The target was a MerR family transcriptional regulator from Gammaproteobacteria, or possibly one domain of it. Its binding site was mostly helical, with hydrophobic side chains set among acidic and basic ones.

The target had this sequence: MQTAKLDEIITGILEEDERFSLGDLCRACCLPAEQLLEMVDEGIIEPLDYQQTTTAWQFAGNSVVRVRTVIRLQQDLGINLAGAALAVELLDEIKVLRGSLRRGEHDH

The binder, a nanobody, started as: QVQLQESGGGLVQAGSSLRLACAATGSIDGILTIGWYRQAPGKQRGMVAIITIFGSLKYADSVKGRFTISRDNAKNTVYLQMNSLKPEDTATYYCHAAGPGPGLLPYHLSHYWGQGTQVTVSS

Predicted structure:
């Protein structure tokens, strides 16, 4: 099975599950809530309904992947949180564009 | 970094049950999903069942209601309980784990595979 197919399957399954609390993310990422709240403020991760209290917030499962990527960008490249937020937005766009190219090449 | 060892395969008659086990060792703290794929001769390897880091479950339609994936965190082991086995379930079953990939691309994951265990279901 191709690696790109596996990545798509796994990320899709994580995105389908949208019941993770802020506490679940803290435990999975080994980070304090304050750092995750900063990432919400920067738009790196978004609760499904931001109007609820923070204890009632729910996140999609792929938020773990985004948080881990931001931490690595800060640690490995030394960029600030806003720069990491821009980087993950650009990485999302690259993923979308590459997915469209692969579907176009395989429709023949 | 992650080693997966399957066990529990064998030859059984249709309608029987089997339980597969997958023991995980190594750098397992970063694993996002662990689960089972299968490949029959002449077929592509396909997803059977997956459990996520948060405990959510996903099944292929063909096994839904018959197979159950579960996890024993104390043993770092994932099980696949296979009930009401059919001849079309005959395949090599592979344990798979996905974790963070090398580099900075968030959707490029690392993938780890076991060696596979044979399940043969006779009619």
């Amino acid at each position: 099975m191709q690696t790109a197919k596996l990545d798509e399957i796994i990320t899709g399954i994580l995105e389908e599950d949208e019941r993770f609390s802020l506490g679940d993310l803290c435990r999975a990422c080994c980070l304090p809530a304050e750092q995750l709240l900063e990432m919400v403020d920067e738009g790196i991760i978004e609760p499904l309904d931001y109007q609820q209290t923070t204890t009632a917030w729910q996140f999609a499962g792929n938020s773990v992947v985004r948080v881990r990527t931001v931490i690595r960008l800060q640690q490995d490249l030394g960029i600030n949180l806003a720069g990491a937020a821009l980087a993950v937005e650009l990485l999302d766009e690259i993923k979308v564009l590459r997915g469209s190219l692969r579907r176009g090449e395989h429709d023949h | 970094q992650v080693q997966l060892q399957e066990s529990g395969g064998g030859l059984v008659q249709a309608g029987s049950s089997l339980r597969l086990a997958c023991a995980a060792t190594g750098s397992i703290d970063g694993i996002l999903t662990i689960g089972w794929y299968r490949q029959a001769p002449g077929k592509q390897r396909g997803m059977v069942a997956i459990i996520t880091i948060f405990g959510s479950l996903k099944y292929a339609d063909s096994v839904k209601g018959r197979f159950t994936i579960s996890r024993d965190n104390a043993k770092n082991t994932v099980y696949l309980q296979m009930n009401s086995l059919k001849p079309e379930d005959t395949a090599t079953y592979y344990c798979h784990a996905a974790g963070p990939g090398p580099g900075l691309l968030p959707y490029h994951l690392s993938h780890y595979w076991g060696q596979g265990t044979q399940v043969t279901v006779s009619s």

Both chains were numbered sequentially, without an antibody scheme. Every structure and change in binding here came from a computer's prediction, and none from an experiment. Each round mutated the running best, which at first was the starting nanobody.

Round one paired p.Thr33Arg in CDR1 with p.His108Phe in CDR3. The threonine had rested against target Ile10, while the histidine had grazed target Asp7. Predicted binding was much weaker. No reliable pose emerged, but a long, charged arginine plausibly suited the hydrophobic surface around Ile10 poorly.

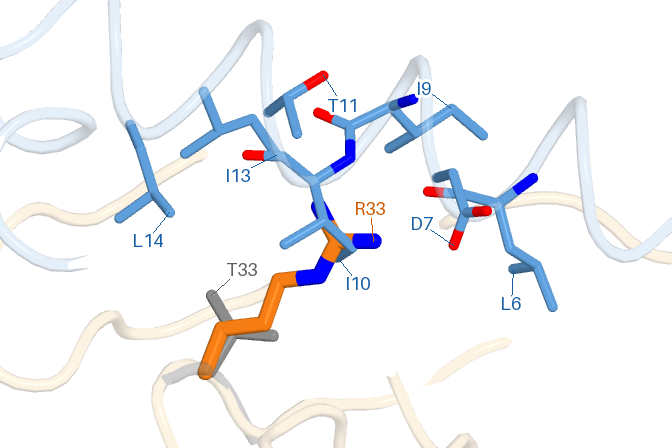
The p.Thr33Arg site near target Ile10 and Leu14, with the old side chain gray, the new one orange and target residues blue. In every panel, a dashed line is a polar contact in that particular model; some don't hold up in repeat predictions, and the text doesn't count them.

Round two replaced two CDR3 prolines, through p.Pro100Lys and p.Pro106Ile. The first had brushed target Arg68, and the second had lain against Thr69 and Leu91. The pair was predicted to impair binding. New contacts were uncertain, though lysine may have been repelled by the target's arginines, and losing prolines may have loosened the loop.

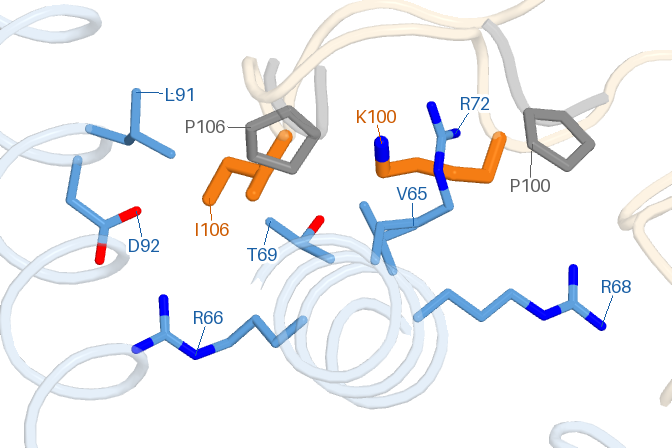
Mutations p.Pro100Lys and p.Pro106Ile, with target Arg68, Thr69 and Leu91.

Next came p.Asp29Pro, p.Ser56Leu and p.Gly101Phe. The aspartate had no steady partner, the serine had hydrogen-bonded to target Asp17, and the glycine had skimmed target Arg72. This variant had far weaker predicted binding and could not be placed confidently. Leucine lacked serine's hydroxyl, and phenylalanine perhaps crowded CDR3.

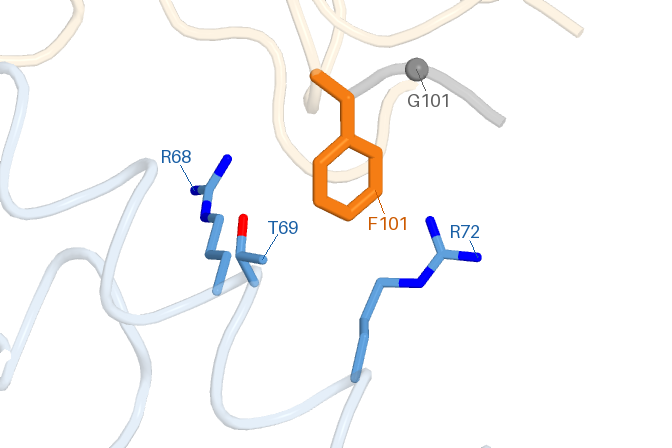
Mutation p.Gly101Phe beside target Arg68, Thr69 and Arg72.

Round four combined p.Thr52Ile, p.Ser56His and p.Tyr107Trp. On the target, the threonine had touched Leu14, the serine Asp17, and the tyrosine Thr11 and Lys95. Predicted binding was essentially unchanged, so the starting design stayed. Isoleucine now met target Ile13, histidine met Glu18 and Phe20, and tryptophan spread over Leu91, Ile94, Lys95 and Arg98. Losses elsewhere, including binder Thr33's contact with target Ile10, may have offset these gains.

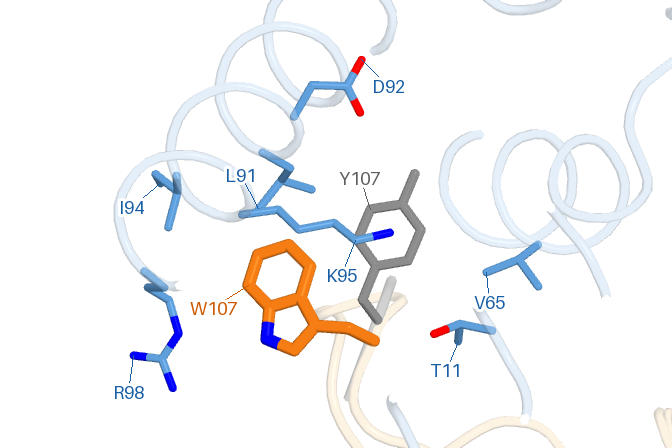
Mutation p.Tyr107Trp among target Leu91, Ile94, Lys95 and Arg98.

Round five made p.Ala98Leu, p.Gly103Trp and p.Pro106Met. The alanine had sat against target Ile10, the glycine's backbone had hydrogen-bonded to Arg72, and the proline had touched Thr69 and Leu91. Together they were predicted to impair binding severely. The geometry was unresolved, but the two small residues may have occupied places with little spare room.

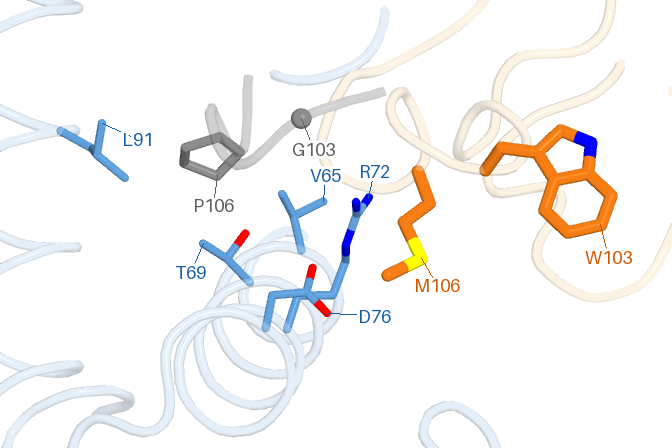
Mutations p.Gly103Trp and p.Pro106Met, with target Thr69, Arg72 and Leu91.

In round six, p.Leu32Met, p.Ser56Ile and p.Gly103Ser altered residues that had engaged target Leu14, Asp17 and Arg72, respectively. Predicted binding came out weaker, without a trustworthy pose. Isoleucine could not have kept serine's side-chain hydrogen bond, and binder position 103 possibly needed glycine's backbone freedom.

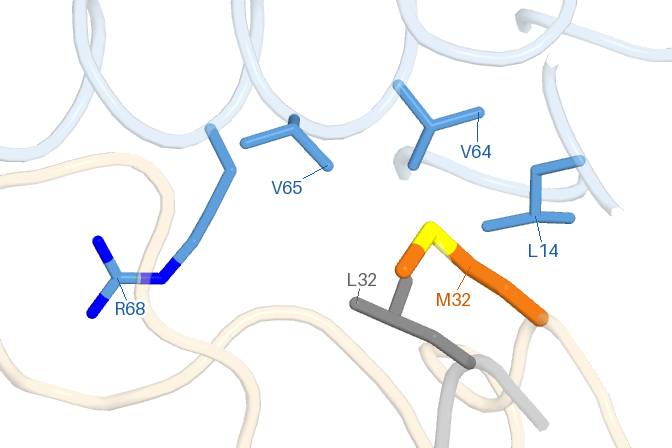
Mutation p.Leu32Met near target Leu14, Val64 and Val65.

Round seven brought p.Pro100Arg and p.Leu105Gln, where the old residues had only lightly touched target Arg68 and Leu91. Much weaker predicted binding followed. No dependable contacts explained it, although this was again a positive charge placed near the target's arginines, which suggested repulsion.

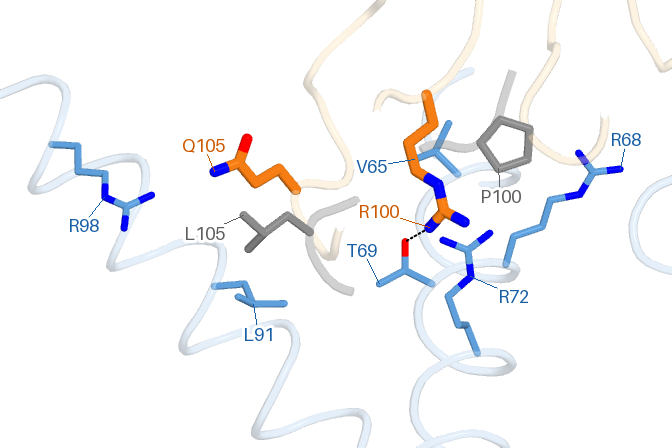
Mutations p.Pro100Arg and p.Leu105Gln, with target Arg68, Arg72 and Leu91.

Round eight introduced p.Ile50Thr, p.Lys58Arg and p.Leu105Ile. Both CDR2 residues, the isoleucine and lysine, had leaned on target Ile13, while the leucine had grazed Leu91. The set was predicted to impair binding greatly, and its placement was uncertain. A smaller, more polar threonine might have covered Ile13 less well, but its effect was not isolated.

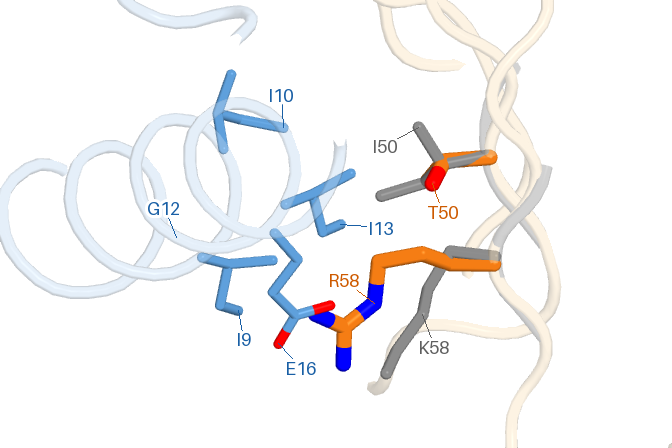
Mutations p.Ile50Thr and p.Lys58Arg around target Ile13 and Glu16.

Then came p.Leu32Arg, p.Phe54Met and p.Gly101Gln. The leucine had touched target Leu14, the phenylalanine had nestled among Phe20, Asp24, Ala28 and Val64, and the glycine had brushed Arg72. Predicted binding was weaker. With no settled pose, one reasonable guess was that arginine brought charge onto a hydrophobic patch.

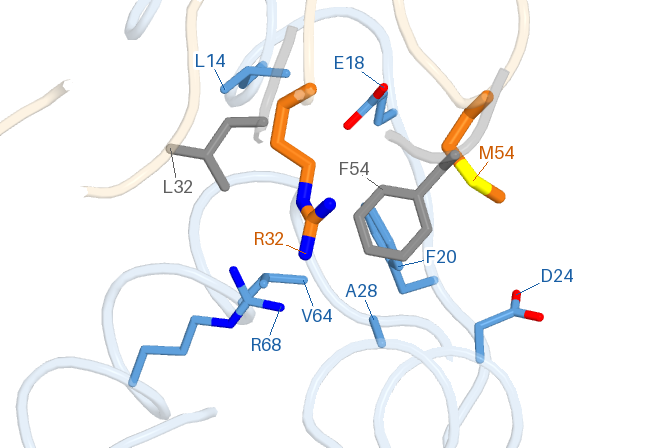
Mutations p.Leu32Arg and p.Phe54Met, with target Leu14, Phe20 and Val64.

Round ten joined p.Tyr107Met to p.His111Tyr. The old tyrosine had contacted target Thr11 and Lys95, and the histidine had rested on Leu6 while hydrogen-bonding to Asp7. These mutations were predicted to impair binding. The complex was poorly defined, but a longer side chain at binder position 111 may have missed that hydrogen bond.

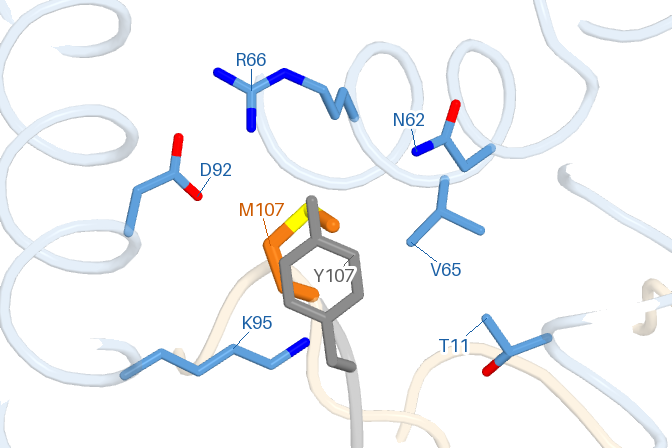
Mutation p.Tyr107Met near target Thr11 and Lys95.

Round eleven tried p.Thr33Ile, p.Ile50Tyr and p.His111Trp. The original residues had lined one target helix: threonine at Ile10, isoleucine at Ile13, and histidine at Leu6 and Asp7. Predicted binding became far weaker, and no convincing pose was found. Three larger side chains may have overfilled an already close fit.

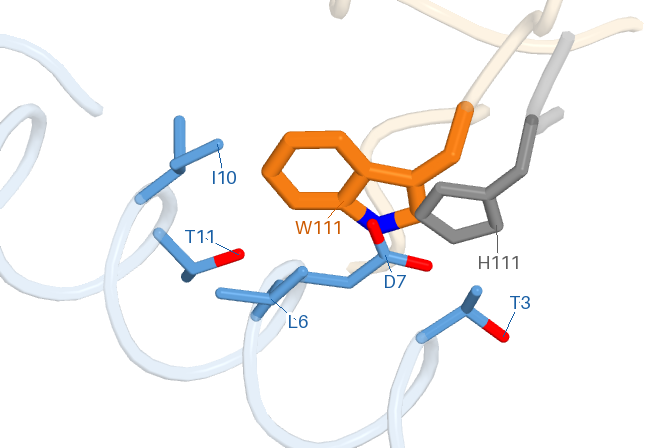
Mutation p.His111Trp beside target Leu6, Asp7 and Ile10.

Round twelve comprised p.Ser56Val, p.Gly103Asn and p.Leu109Ala. The serine and glycine had hydrogen-bonded to target Asp17 and Arg72. The leucine had pressed against target Asp7 and Ile10, with a backbone hydrogen bond to Asp7. The combination was predicted to impair binding sharply. Its contacts could not be assigned, but alanine probably left hydrophobic surface uncovered.

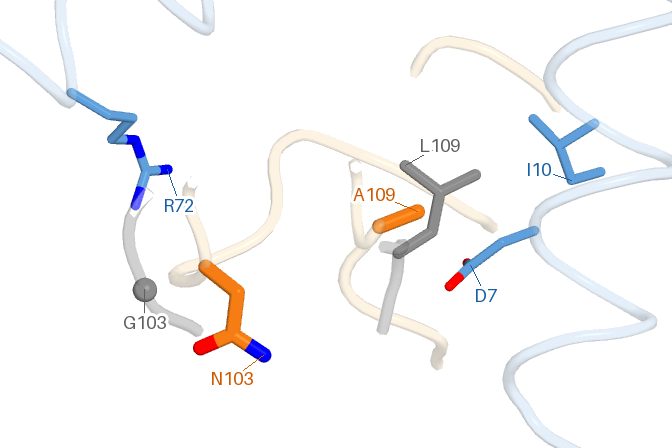
Mutations p.Leu109Ala and p.Gly103Asn, with target Asp7, Ile10 and Arg72.

Round thirteen applied p.Lys58Arg and p.Leu109Phe, where lysine had touched target Ile13 and leucine had touched Asp7 and Ile10. Predicted binding was stronger, and this became the running best. Arginine stayed on Ile13, while phenylalanine kept leucine's contacts and also reached target Leu14 and Val65, although binder Thr52 lost Leu14. The ring's wider hydrophobic coverage was a likely contributor, but neither mutation was tested alone.

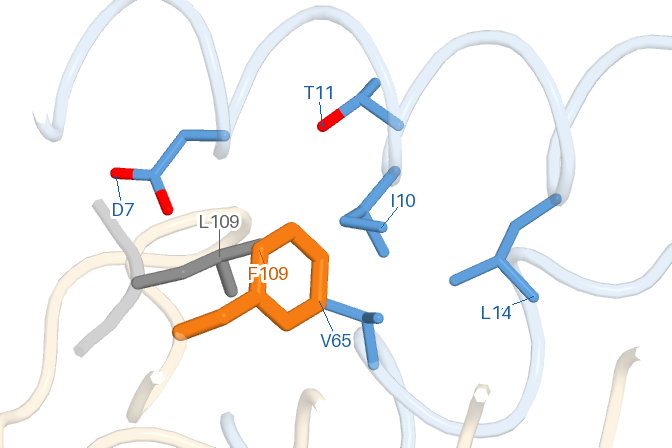
Mutation p.Leu109Phe among target Asp7, Ile10, Leu14 and Val65.

On that background, round fourteen added p.Tyr107Asp and p.His108Glu. The tyrosine had contacted target Thr11, Val65 and Lys95 and hydrogen-bonded to Asn62, while the histidine had skimmed Asp7. Predicted binding stayed about level, and neither mutation was kept. Both acids made only glancing contact. Binder Phe109 gained target Thr11, while binder Leu104 and Pro106 lost target Asp76 and Leu91. The tyrosine's contacts thus appeared dispensable.

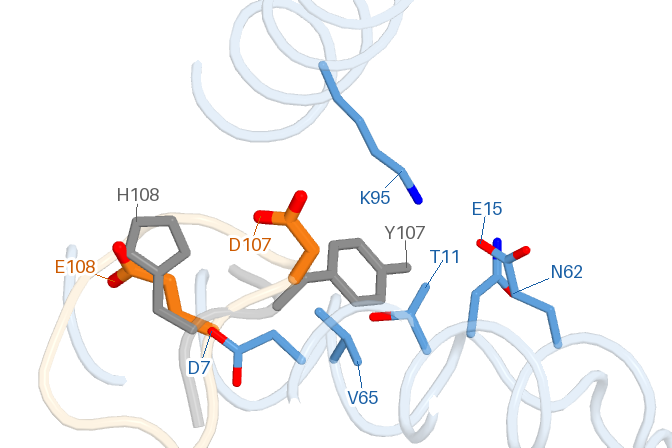
Mutations p.Tyr107Asp and p.His108Glu, with target Asp7, Thr11 and Lys95.

Round fifteen made p.Asp29Ser, p.Phe54Leu and p.Pro100Leu. The aspartate had lacked a stable contact, the phenylalanine had sat among target Phe20, Asp24, Ala28 and Val64, and the proline had rested on Arg68. The trio was predicted to improve binding and joined the running best. Serine made a backbone hydrogen bond to target Arg68. Binder Leu54 kept the ring's partners and added target Leu25 and Gly61, perhaps by seating more snugly. Binder Leu100 lay along target Arg68 and Arg72, with a backbone hydrogen bond to the latter, suggesting that an uncharged chain suited their hydrocarbon stems. Binder Phe109 meanwhile lost target Val65. Credit could not be divided among the three.

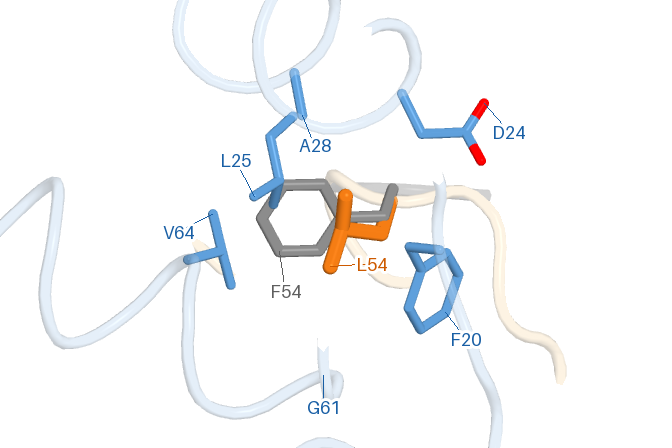
Mutation p.Phe54Leu among target Phe20, Leu25, Ala28, Gly61 and Val64.

Round sixteen combined p.Leu104Asp and p.Phe109Lys. The leucine had lain against target Arg72 and Leu73, and the phenylalanine against Asp7, Ile10 and Leu14. Predicted binding was far weaker, with no credible pose. Opposite charges nearby apparently could not compensate for losing two hydrophobic side chains.

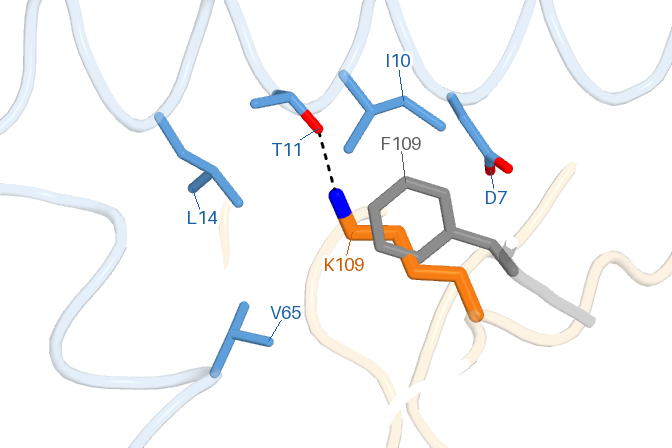
Mutation p.Phe109Lys near target Asp7, Ile10 and Leu14.

Round seventeen brought p.Gly30Tyr, p.Leu104Gly and p.Phe109Gly. The old glycine had grazed target Arg68, and the other two had the contacts just described. This was predicted to impair binding heavily. The arrangement remained uncertain, but removing both side chains probably cost packing and made CDR3 floppier.

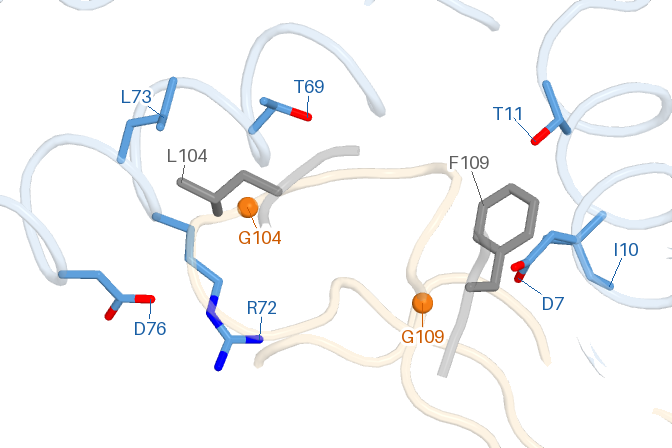
Mutations p.Leu104Gly and p.Phe109Gly, with target Ile10, Arg72 and Leu73.

In round eighteen, p.Ala98Leu and p.Tyr107His changed residues that had touched target Ile10 and Lys95, respectively. The result was much weaker predicted binding and no reliable placement. Because binder position 107 had tolerated very different residues, and leucine at 98 had also featured in round five, crowding at 98 seemed the likelier cause.

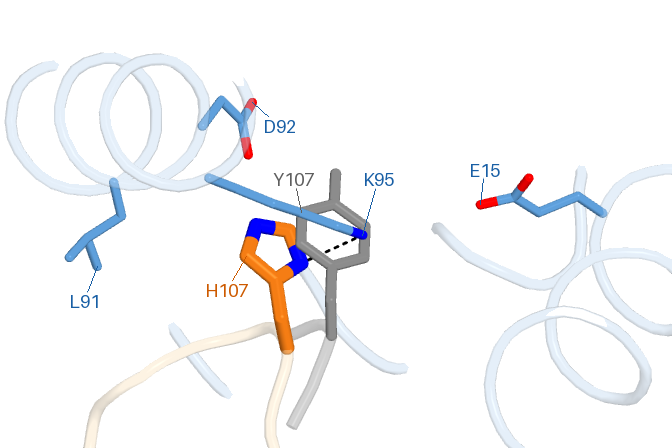
Mutation p.Tyr107His beside target Leu91, Asp92 and Lys95.

Round nineteen introduced p.Ile53Val, p.Pro106Asp and p.Tyr107Leu. The isoleucine had contacted target Ala28 and Val64, the proline had brushed Val65, and the tyrosine had leaned on Lys95. Predicted binding grew stronger, and all three were kept. Valine held the same partners, aspartate had no lasting contact, and leucine touched target Lys95 and Arg98. Elsewhere, binder Leu32 gained target Val65 and binder His108 hydrogen-bonded to target Asp7, while binder Thr33 lost target Leu14. A modest resettling of the loops may have helped, though the contacts singled out no cause.

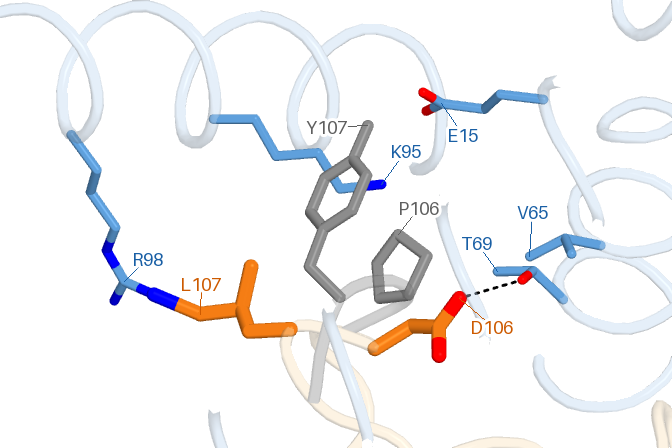
Mutations p.Tyr107Leu and p.Pro106Asp, with target Val65, Lys95 and Arg98.

That design was the best overall, carrying the mutations of rounds thirteen, fifteen and nineteen. Its predicted binding was far stronger than the starting nanobody's, with moderate confidence in the modelled interface.

Its sequence was: QVQLQESGGGLVQAGSSLRLACAATGSISGILTIGWYRQAPGKQRGMVAIITVLGSLRYADSVKGRFTISRDNAKNTVYLQMNSLKPEDTATYYCHAAGLGPGLLDLHFSHYWGQGTQVTVSS

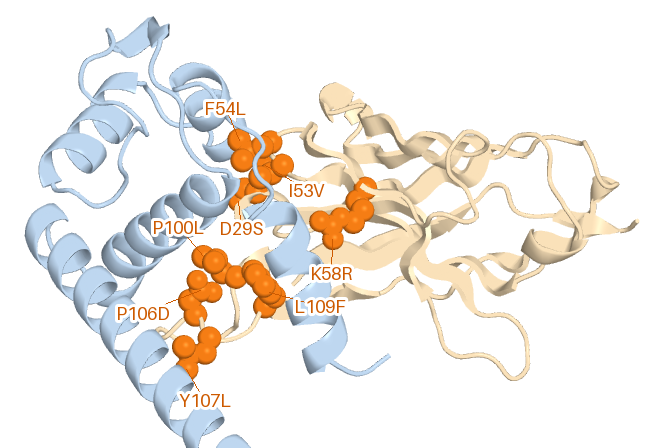
The final complex, with the target pale blue, the binder pale orange and side chains that differ from the start as orange spheres.

So what did this target want? The predictions favored close hydrophobic cover of its Leu6, Ile10, Ile13 and Leu14. The binder supplied that with a large ring at 109, compact residues at 33 and 98, isoleucine at 50, and framework Tyr37 and Trp113. Polar contacts bordered this cover: binder His108 and His111 hydrogen-bonded to target Asp7, and binder Arg58 formed a salt bridge with target Glu16.

Elsewhere, the predictions favored aliphatic binder side chains: at 53 and 54 against target Ala28 and Val64, at 100 along target Arg68 and Arg72, and at 104 near target Asp76 and Leu77. Those two arginines also took backbone hydrogen bonds from binder residues 29 to 31 and glycines 101 and 103. Binder position 107 was more permissive, with leucine in the best design.

Since mutations always came in groups, the things to avoid remained inferences. On the binder, the predictions disfavored positive charge at 32, 33 or 100, extra bulk at 98 or 111, replacing the glycines at 101 and 103, and shrinking or charging the hydrophobic side chains at 104 and 109.